Designing a nanobody against dodecin

The surface this nanobody covers on dodecin, from Clostridia, is formed by a helix, the neighboring strand and the loop between them. It presents several isoleucines, with threonines, serines and lysines among them. Every structure and outcome here comes from computation, and nothing has been measured in a laboratory.

Target sequence: MDIEKHLIITGTSETSWKDAITKTITEASKTIDYISGIKILEQRAKIDGNKISEYFVDLDLTFLIDLNRKDDK

Starting nanobody sequence: QVQLVESGGGLVQAGGSLRLSCAASGFTFLIYDFGWYRQAPGKQRELVAAINFLGATNYGDSVKGRFTISRGNAKNTVYLQMNSLSVEDTAVYYCARKEFSDDGDFPESEVDYWGQGTQVTVSS

Predicted starting complex, target first:
């Protein structure tokens, strides 16, 4: 029996929301082996001088953990 | 090194079912969209089904209601369930990937890696 866990994480980029999503998921994949789903919660931007200076994305990452494991890495 | 390895093809009688698998390795599976294309002898390659990184799906008109694409994100594998097969489904089926999008579009010009293909043959 698996339990579904969620991790809410914010990624950032100076380039685009796509880049923020890519880097965030790539980095999370290094430490979480069982990501089963992704949901985009919000895309945000910081405006400075009539230009977007930073892109933010809030992600909900879904993953399964085995109830018989001692640790979740 | 990027790999997409299709399996599950073969010979099947008309009306039957097959399930294709595409095992992916060498890249971050979660940030890609995937699709199945097929090509019959003498015909142009055509989109069968696509699935984006969020799970949204898109199907070719000739397979709607009969085929289902899915992705096992934890298993780095894409699946194509093919039901109610007919001789017109005979083709080489290719797994394909592209950089993700938040819609269901999977244009051939955006594919950046193709599998080697698996033969599906439907006998009457």
């Amino acid at each position: 029996m698996d339990i579904e866990k969620h991790l809410i994480i914010t990624g950032t980029s100076e380039t685009s929301w796509k880049d923020a999503i890519t880097k965030t998921i790539t980095e999370a994949s290094k430490t979480i082996d069982y990501i089963s789903g992704i949901k985009i919660l919000e895309q945000r931007a910081k405006i400075d001088g009539n230009k977007i200076s930073e892109y933010f994305v809030d992600l909900d990452l879904t993953f399964l953990i085995d109830l018989n494991r001692k640790d979740d890495k | 090194q990027v790999q997409l390895v299709e399996s599950g093809g073969g010979l099947v009688q008309a009306g039957g079912s097959l399930r294709l698998s595409c095992a992916a390795s060498g890249f971050t599976f979660l940030i890609y969209d995937f699709g199945w294309y097929r090509q019959a002898p003498g015909k142009q390659r055509e989109l069968v089904a696509a699935i984006n990184f969020l799970g949204a799906t898109n199907y070719g008109d000739s397979v709607k209601g009969r085929f289902t694409i899915s992705r096992g994100n934890a298993k780095n594998t894409v699946y194509l369930q093919m039901n109610s097969l007919s001789v017109e489904d005979t083709a080489v089926y290719y797994c394909a990937r592209k950089e993700f999008s938040d819609d269901g579009d999977f244009p051939e010009s955006e594919v950046d890696y193709w599998g080697q293909g698996t033969q599906v043959t439907v006998s009457s």

Residues are numbered sequentially along each chain, without an antibody scheme. In the binder's first recognition loop, CDR1, Leu30 rests against target Ile25, Ile35 and Ile38, and Ile31 against target Thr22 and Ile25. Leu54 of CDR2 meets target Ile38 and Ile40. In CDR3, Glu99 forms a salt bridge with target Lys18, while Phe100 touches target Lys18 and Ile21. Framework Asn73 hydrogen bonds to the backbone of target Ser36. Every replacement is made in the binder, starting from the best design so far, called the baseline.

What happens with isoleucine in place of Leu30 and tyrosine in place of Phe100?

Result: The pair is predicted to be severely damaging. No reliable bound arrangement emerges, so there are no new contacts to read. One replacement moves a branch point and the other adds a hydroxyl, but this variant cannot separate their effects.

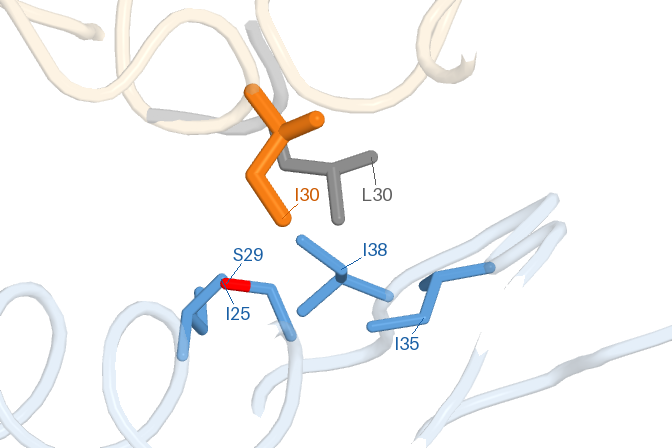
Isoleucine (orange) in place of Leu30 (gray), with target Ile25, Ser29, Ile35 and Ile38 in blue. Each close-up shows one of several predicted models, with close polar atoms joined by dashes; a bond that most other predictions lack is treated as absent in the text.

How does isoleucine in place of Phe100 fare?

Result: It is predicted to be advantageous and enters the baseline. Phe100 touches target Lys18 and Ile21 and makes a backbone hydrogen bond to that lysine. Ile100 loses the bond, keeps both neighbors and adds target Thr22. A compact, branched side chain may fit this helix face better than a flat ring.

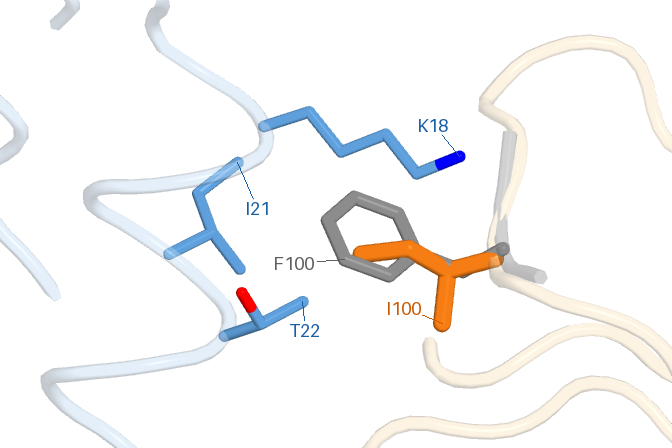
Isoleucine in place of Phe100, beside target Lys18, Ile21 and Thr22.

What about asparagine in place of Thr28 with valine in place of Phe53?

Result: The calculation strongly disfavors this variant and cannot place it with confidence. In the baseline, Thr28 of CDR1 grazes target Thr26 and Ser29, and Phe53 of CDR2 leans on target Ile21. Valine might fall short of that isoleucine, though either replacement could be responsible.

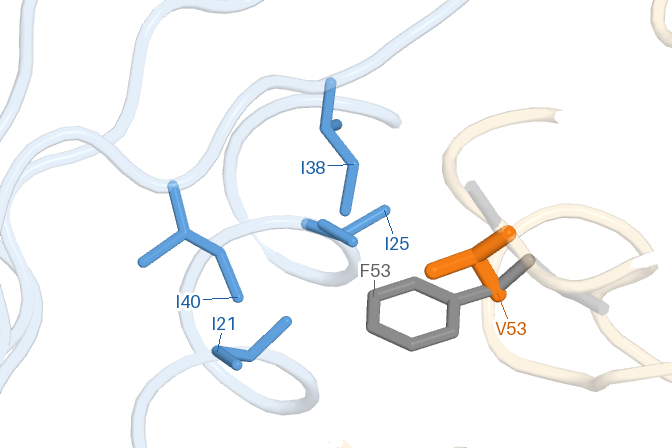
Valine in place of Phe53, with target Ile21, Ile25, Ile38 and Ile40.

What does tyrosine in place of Glu99 do?

Result: It gives a poorer predicted binder. Glutamate both lies against target Lys18 and pairs with its charge. Tyrosine still touches the lysine and adds packing and a hydrogen bond to target Thr22, but the salt bridge is gone. The new contacts apparently do not repay that loss.

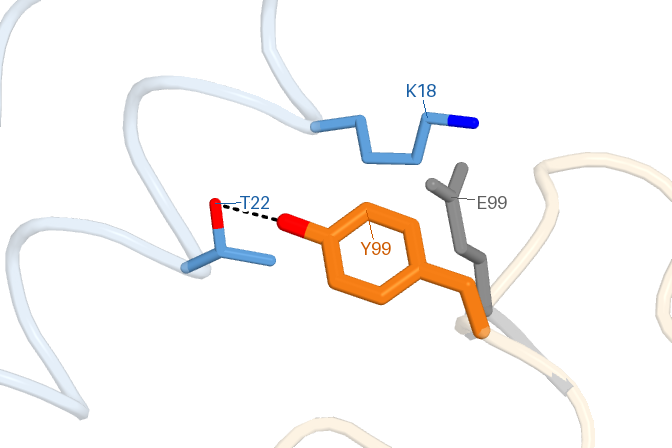
Tyrosine in place of Glu99, near target Lys18 and Thr22.

And tryptophan in place of Phe53?

Result: This replacement is disfavored by the calculation. Phenylalanine contacts target Ile21, whereas the larger ring also spreads over target Ile25, Ile38 and Ile40. The contacts do not explain the decline, a reminder that touching more surface need not improve a design.

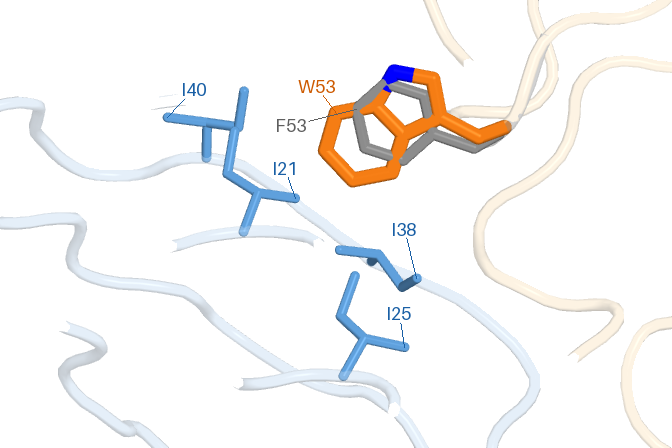
Tryptophan in place of Phe53, among target Ile21, Ile25, Ile38 and Ile40.

What follows from isoleucine in place of Thr28 and methionine in place of Ile100?

Result: The variant is a far poorer predicted binder. Ile28 settles against target Thr26, which threonine only brushes, and Met100 keeps isoleucine's contacts with target Lys18, Ile21 and Thr22. These contacts offer no clear cause, and neither replacement is tested alone.

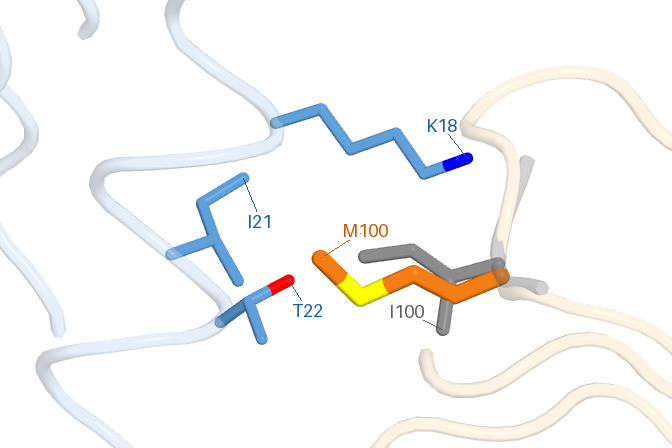
Methionine in place of Ile100, beside target Lys18, Ile21 and Thr22.

How does the design respond to aspartate in place of Ile31?

Result: The replacement is predicted to be highly damaging. Ile31 covers target Thr22 and Ile25, and with aspartate no dependable complex is found. A likely reason is the cost of stripping water from a charged group against a largely nonpolar patch, together with the lost hydrophobic packing.

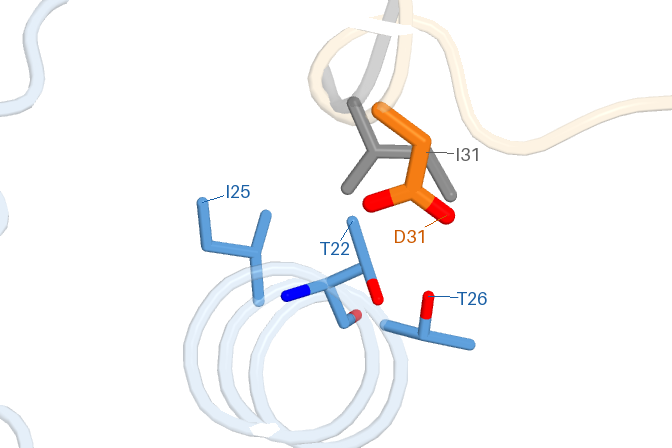
Aspartate in place of Ile31, overlaid on the baseline pose with target Thr22, Ile25 and Thr26.

What of tryptophan in place of Leu30 together with threonine in place of Ile31?

Result: This pair is heavily disfavored by the calculation. Both original residues contact target Ile25, and the variant has no trustworthy placement. Extra bulk at binder position 30, added polarity at 31, or both could spoil the fit.

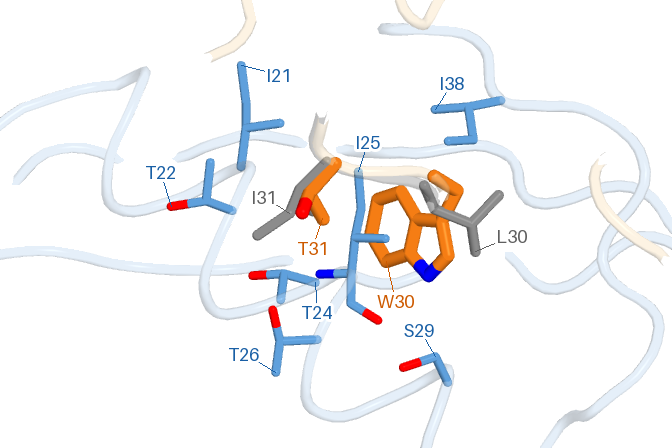
Tryptophan in place of Leu30 and threonine in place of Ile31, overlaid on the baseline pose near target Thr22, Ile25 and Ile38.

What if threonine in place of Ile31 comes with phenylalanine in place of Leu54?

Result: Predicted binding is much poorer, and the nanobody's position becomes uncertain. The replacements affect both the helix contact at target Thr22 and Ile25 and the strand contact at target Ile38 and Ile40. Threonine is shared with the previous variant, which raises suspicion without isolating it.

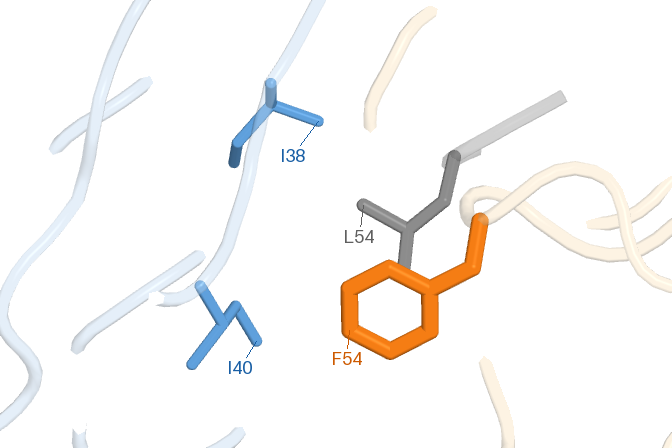
Phenylalanine in place of Leu54, next to target Ile38 and Ile40.

Where do isoleucine in place of Thr28 and glutamate in place of Asp105 lead?

Result: They are predicted to be tolerated, with about no change, and are not carried forward. Ile28 again meets target Thr26, while CDR3 position 105 has no consistent target contact with either acid. This suggests that methionine at binder position 100 was the trouble in the earlier pairing with Ile28.

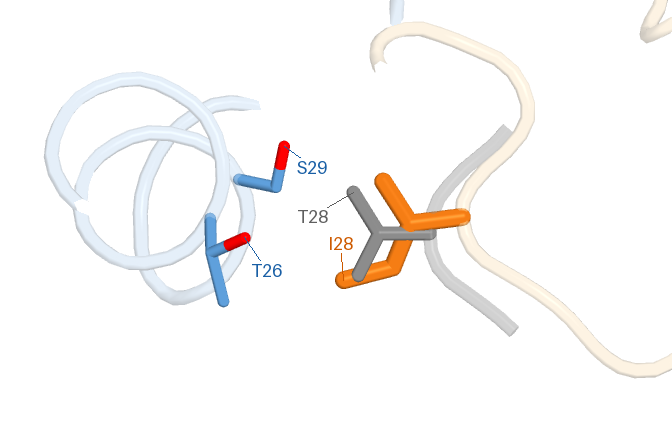
Isoleucine in place of Thr28, near target Thr26 and Ser29.

How about alanine in place of Thr28 and methionine in place of Glu99?

Result: The combination is predicted to be very damaging, leaving no convincing bound structure. Thr28 has only a faint contact to lose, whereas methionine cannot reproduce the salt bridge to target Lys18. The missing charge is a plausible cause, although alanine may contribute.

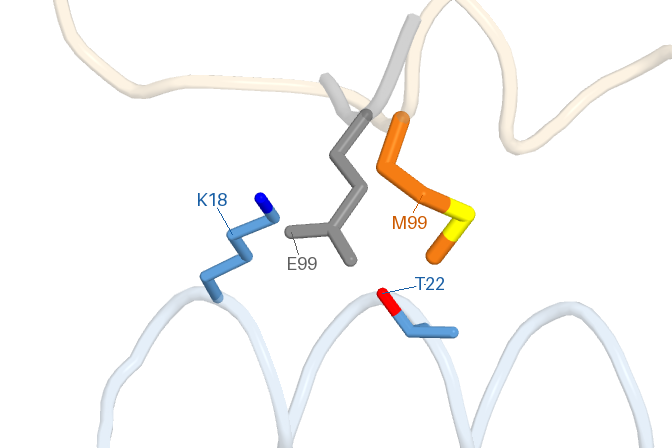
Methionine in place of Glu99, with target Lys18 and Thr22.

What comes of glutamine in place of Phe53 and histidine in place of Glu99?

Result: A much poorer predicted binder emerges, with no reliable position on the target. A polar amide replaces the ring on target Ile21, and a mostly neutral ring replaces the acid paired with target Lys18. Either loss might account for the outcome.

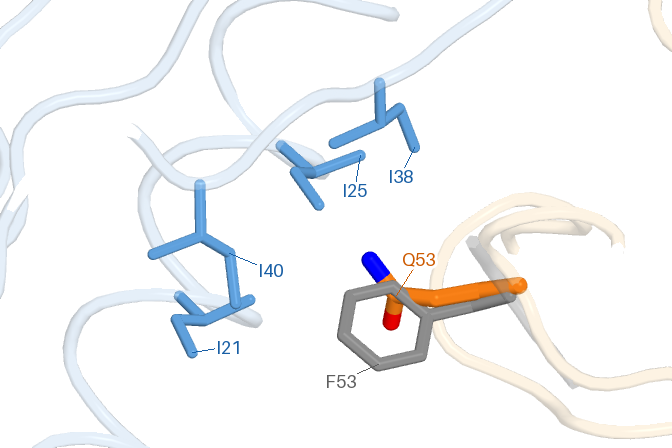
Glutamine in place of Phe53, overlaid on the baseline pose with target Ile21, Ile25, Ile38 and Ile40.

What do serine in place of Thr28 and histidine in place of Leu54 bring?

Result: The calculation strongly disfavors them and leaves the complex uncertain. Serine removes only a methyl group at the rim, while histidine puts polar atoms where leucine meets target Ile38 and Ile40. The latter looks more disruptive, but the pairing cannot establish that.

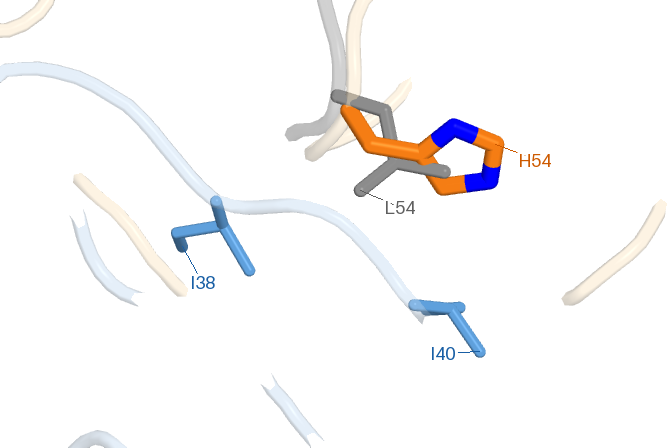
Histidine in place of Leu54, beside target Ile38 and Ile40.

How do valine in place of Leu30 and aspartate in place of Glu99 fare?

Result: Together they are predicted to be severely damaging. Val30 keeps target Ile35 and Ile38 but loses target Ile25. Asp99 retains the salt bridge to target Lys18 without the accompanying packing, and binder Ile100 loses target Thr22. Each side chain keeps its character but is shorter, so reach seems to matter at one or both positions.

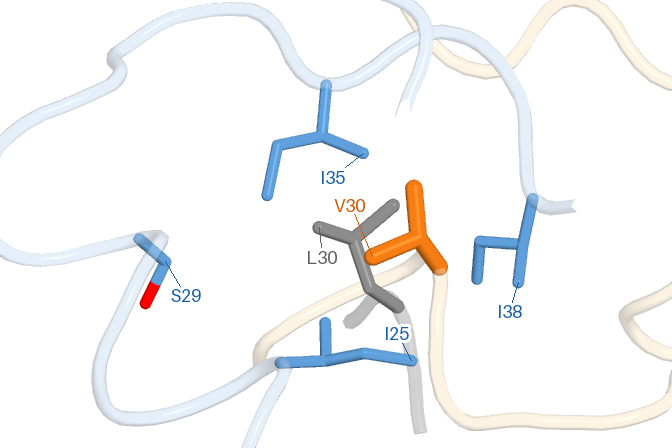
Valine in place of Leu30, with target Ile25, Ser29, Ile35 and Ile38.

What happens with lysine in place of Leu30 and methionine in place of Ile31?

Result: This is a far weaker predicted binder, for which no credible complex appears. Lysine would bring a charge to where leucine lies among target Ile25, Ile35 and Ile38. Methionine might also fit target Thr22 and Ile25 less well than isoleucine does.

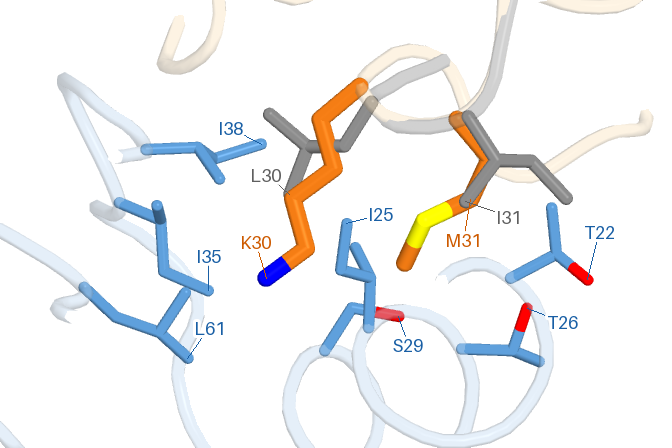
Lysine in place of Leu30 and methionine in place of Ile31, overlaid on the baseline pose near target Thr22, Ile25, Ile35 and Ile38.

And isoleucine in place of Leu30 by itself?

Result: It is sharply disfavored by the calculation. Isoleucine touches target Ile25, Ile35 and Ile38 just as leucine does, yet framework Ala74 loses its contact with target Tyr34. Branching nearer the backbone may shift how the nanobody sits. This replacement could suffice to explain the first variant, leaving the effect of tyrosine at binder position 100 unknown.

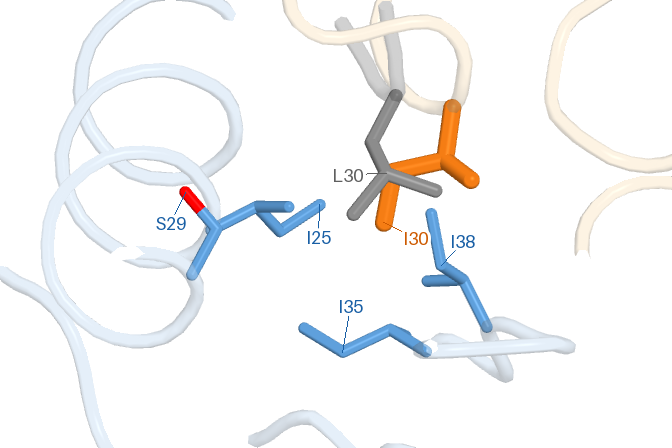
Isoleucine in place of Leu30, among target Ile25, Ser29, Ile35 and Ile38.

What about methionine in place of Leu54 with isoleucine in place of Asp102?

Result: The pair is favored by the calculation, and both join the baseline. Met54 keeps leucine's contacts with target Ile38 and Ile40 and adds target Lys39. In CDR3, Asp102 has no lasting contact, but Ile102 reaches target Ile40, as binder Phe53 now does too. Fuller hydrophobic cover of the strand may explain the gain, though neither replacement can claim it alone.

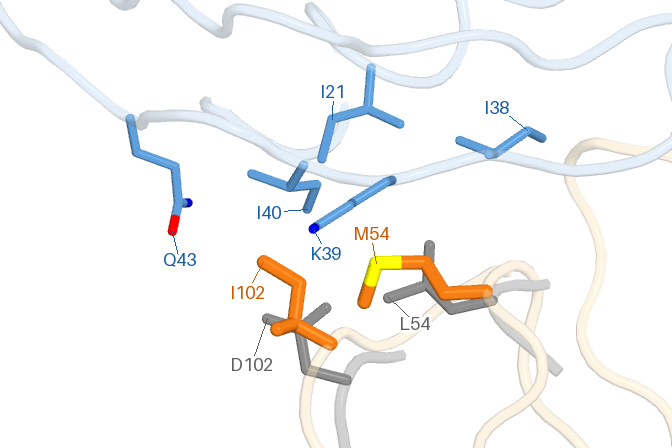
Methionine in place of Leu54 and isoleucine in place of Asp102, with target Ile21, Ile38, Lys39, Ile40 and Gln43.

What follows from valine in place of Thr28 and leucine in place of Pro107?

Result: The variant is a better predicted binder and becomes the baseline. Val28 skims target Thr26 and Ser29 as threonine does, and CDR3 position 107 makes no steady contact before or after. Elsewhere, binder Ile102 gains target Trp17. A loop may have adjusted, but the replaced residues' own contacts do not explain the improvement.

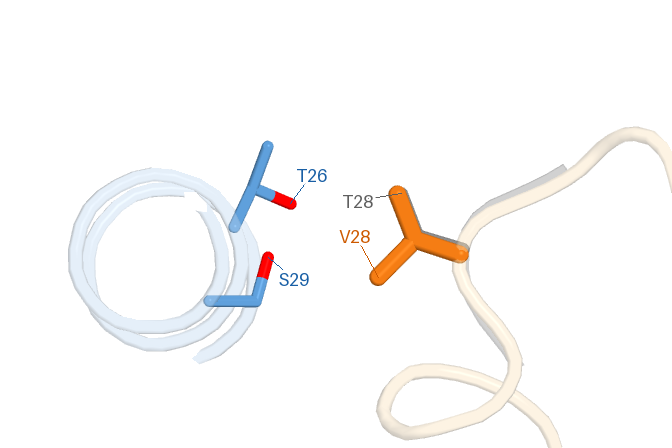
Valine in place of Thr28, near target Thr26 and Ser29.

This last variant is the best overall, a far better predicted binder than the start, with a confidently modelled interface. It carries valine in place of Thr28, methionine in place of Leu54, isoleucine in place of both Phe100 and Asp102, and leucine in place of Pro107.

Final nanobody sequence: QVQLVESGGGLVQAGGSLRLSCAASGFVFLIYDFGWYRQAPGKQRELVAAINFMGATNYGDSVKGRFTISRGNAKNTVYLQMNSLSVEDTAVYYCARKEISIDGDFLESEVDYWGQGTQVTVSS

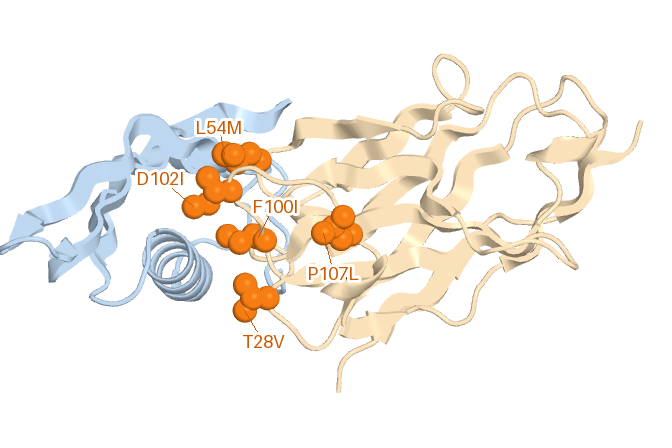
The whole final complex, with the target pale blue, the binder pale orange and the side chains that differ from the start as orange spheres.

What, then, does this target want from a binder? The predictions favor closely fitted hydrophobic side chains over its isoleucines. In CDR1, that means leucine at position 30, against target Ile25, Ile35 and Ile38, and isoleucine at 31, against target Thr22 and Ile25. In CDR2, phenylalanine at 53 spans helix and strand, and methionine at 54 follows the strand. That methionine is favored jointly with isoleucine at 102, which ends up against target Trp17, Ile21, Ile40 and Gln43.

Around target Lys18, the calculation prefers glutamate at binder position 99, offering both charge and reach, and isoleucine at 100. Framework Asn73 and Ala74 contact target Ser36 and Tyr34 respectively, but are never varied. Binder positions 28, 105 and 107 touch little or nothing and appear to allow some change.

The predictions argue against charge at binder position 31, isoleucine at 30, a larger ring at 53 and giving up the salt bridge at 99. Less certainly, since the evidence comes from paired replacements, they discourage polar residues at 30, 53 and 54, shorter side chains at 30 and 99, and methionine at 100. Shape appears to count as much as hydrophobicity here, since even exchanging leucine for its isomer can carry a large predicted cost.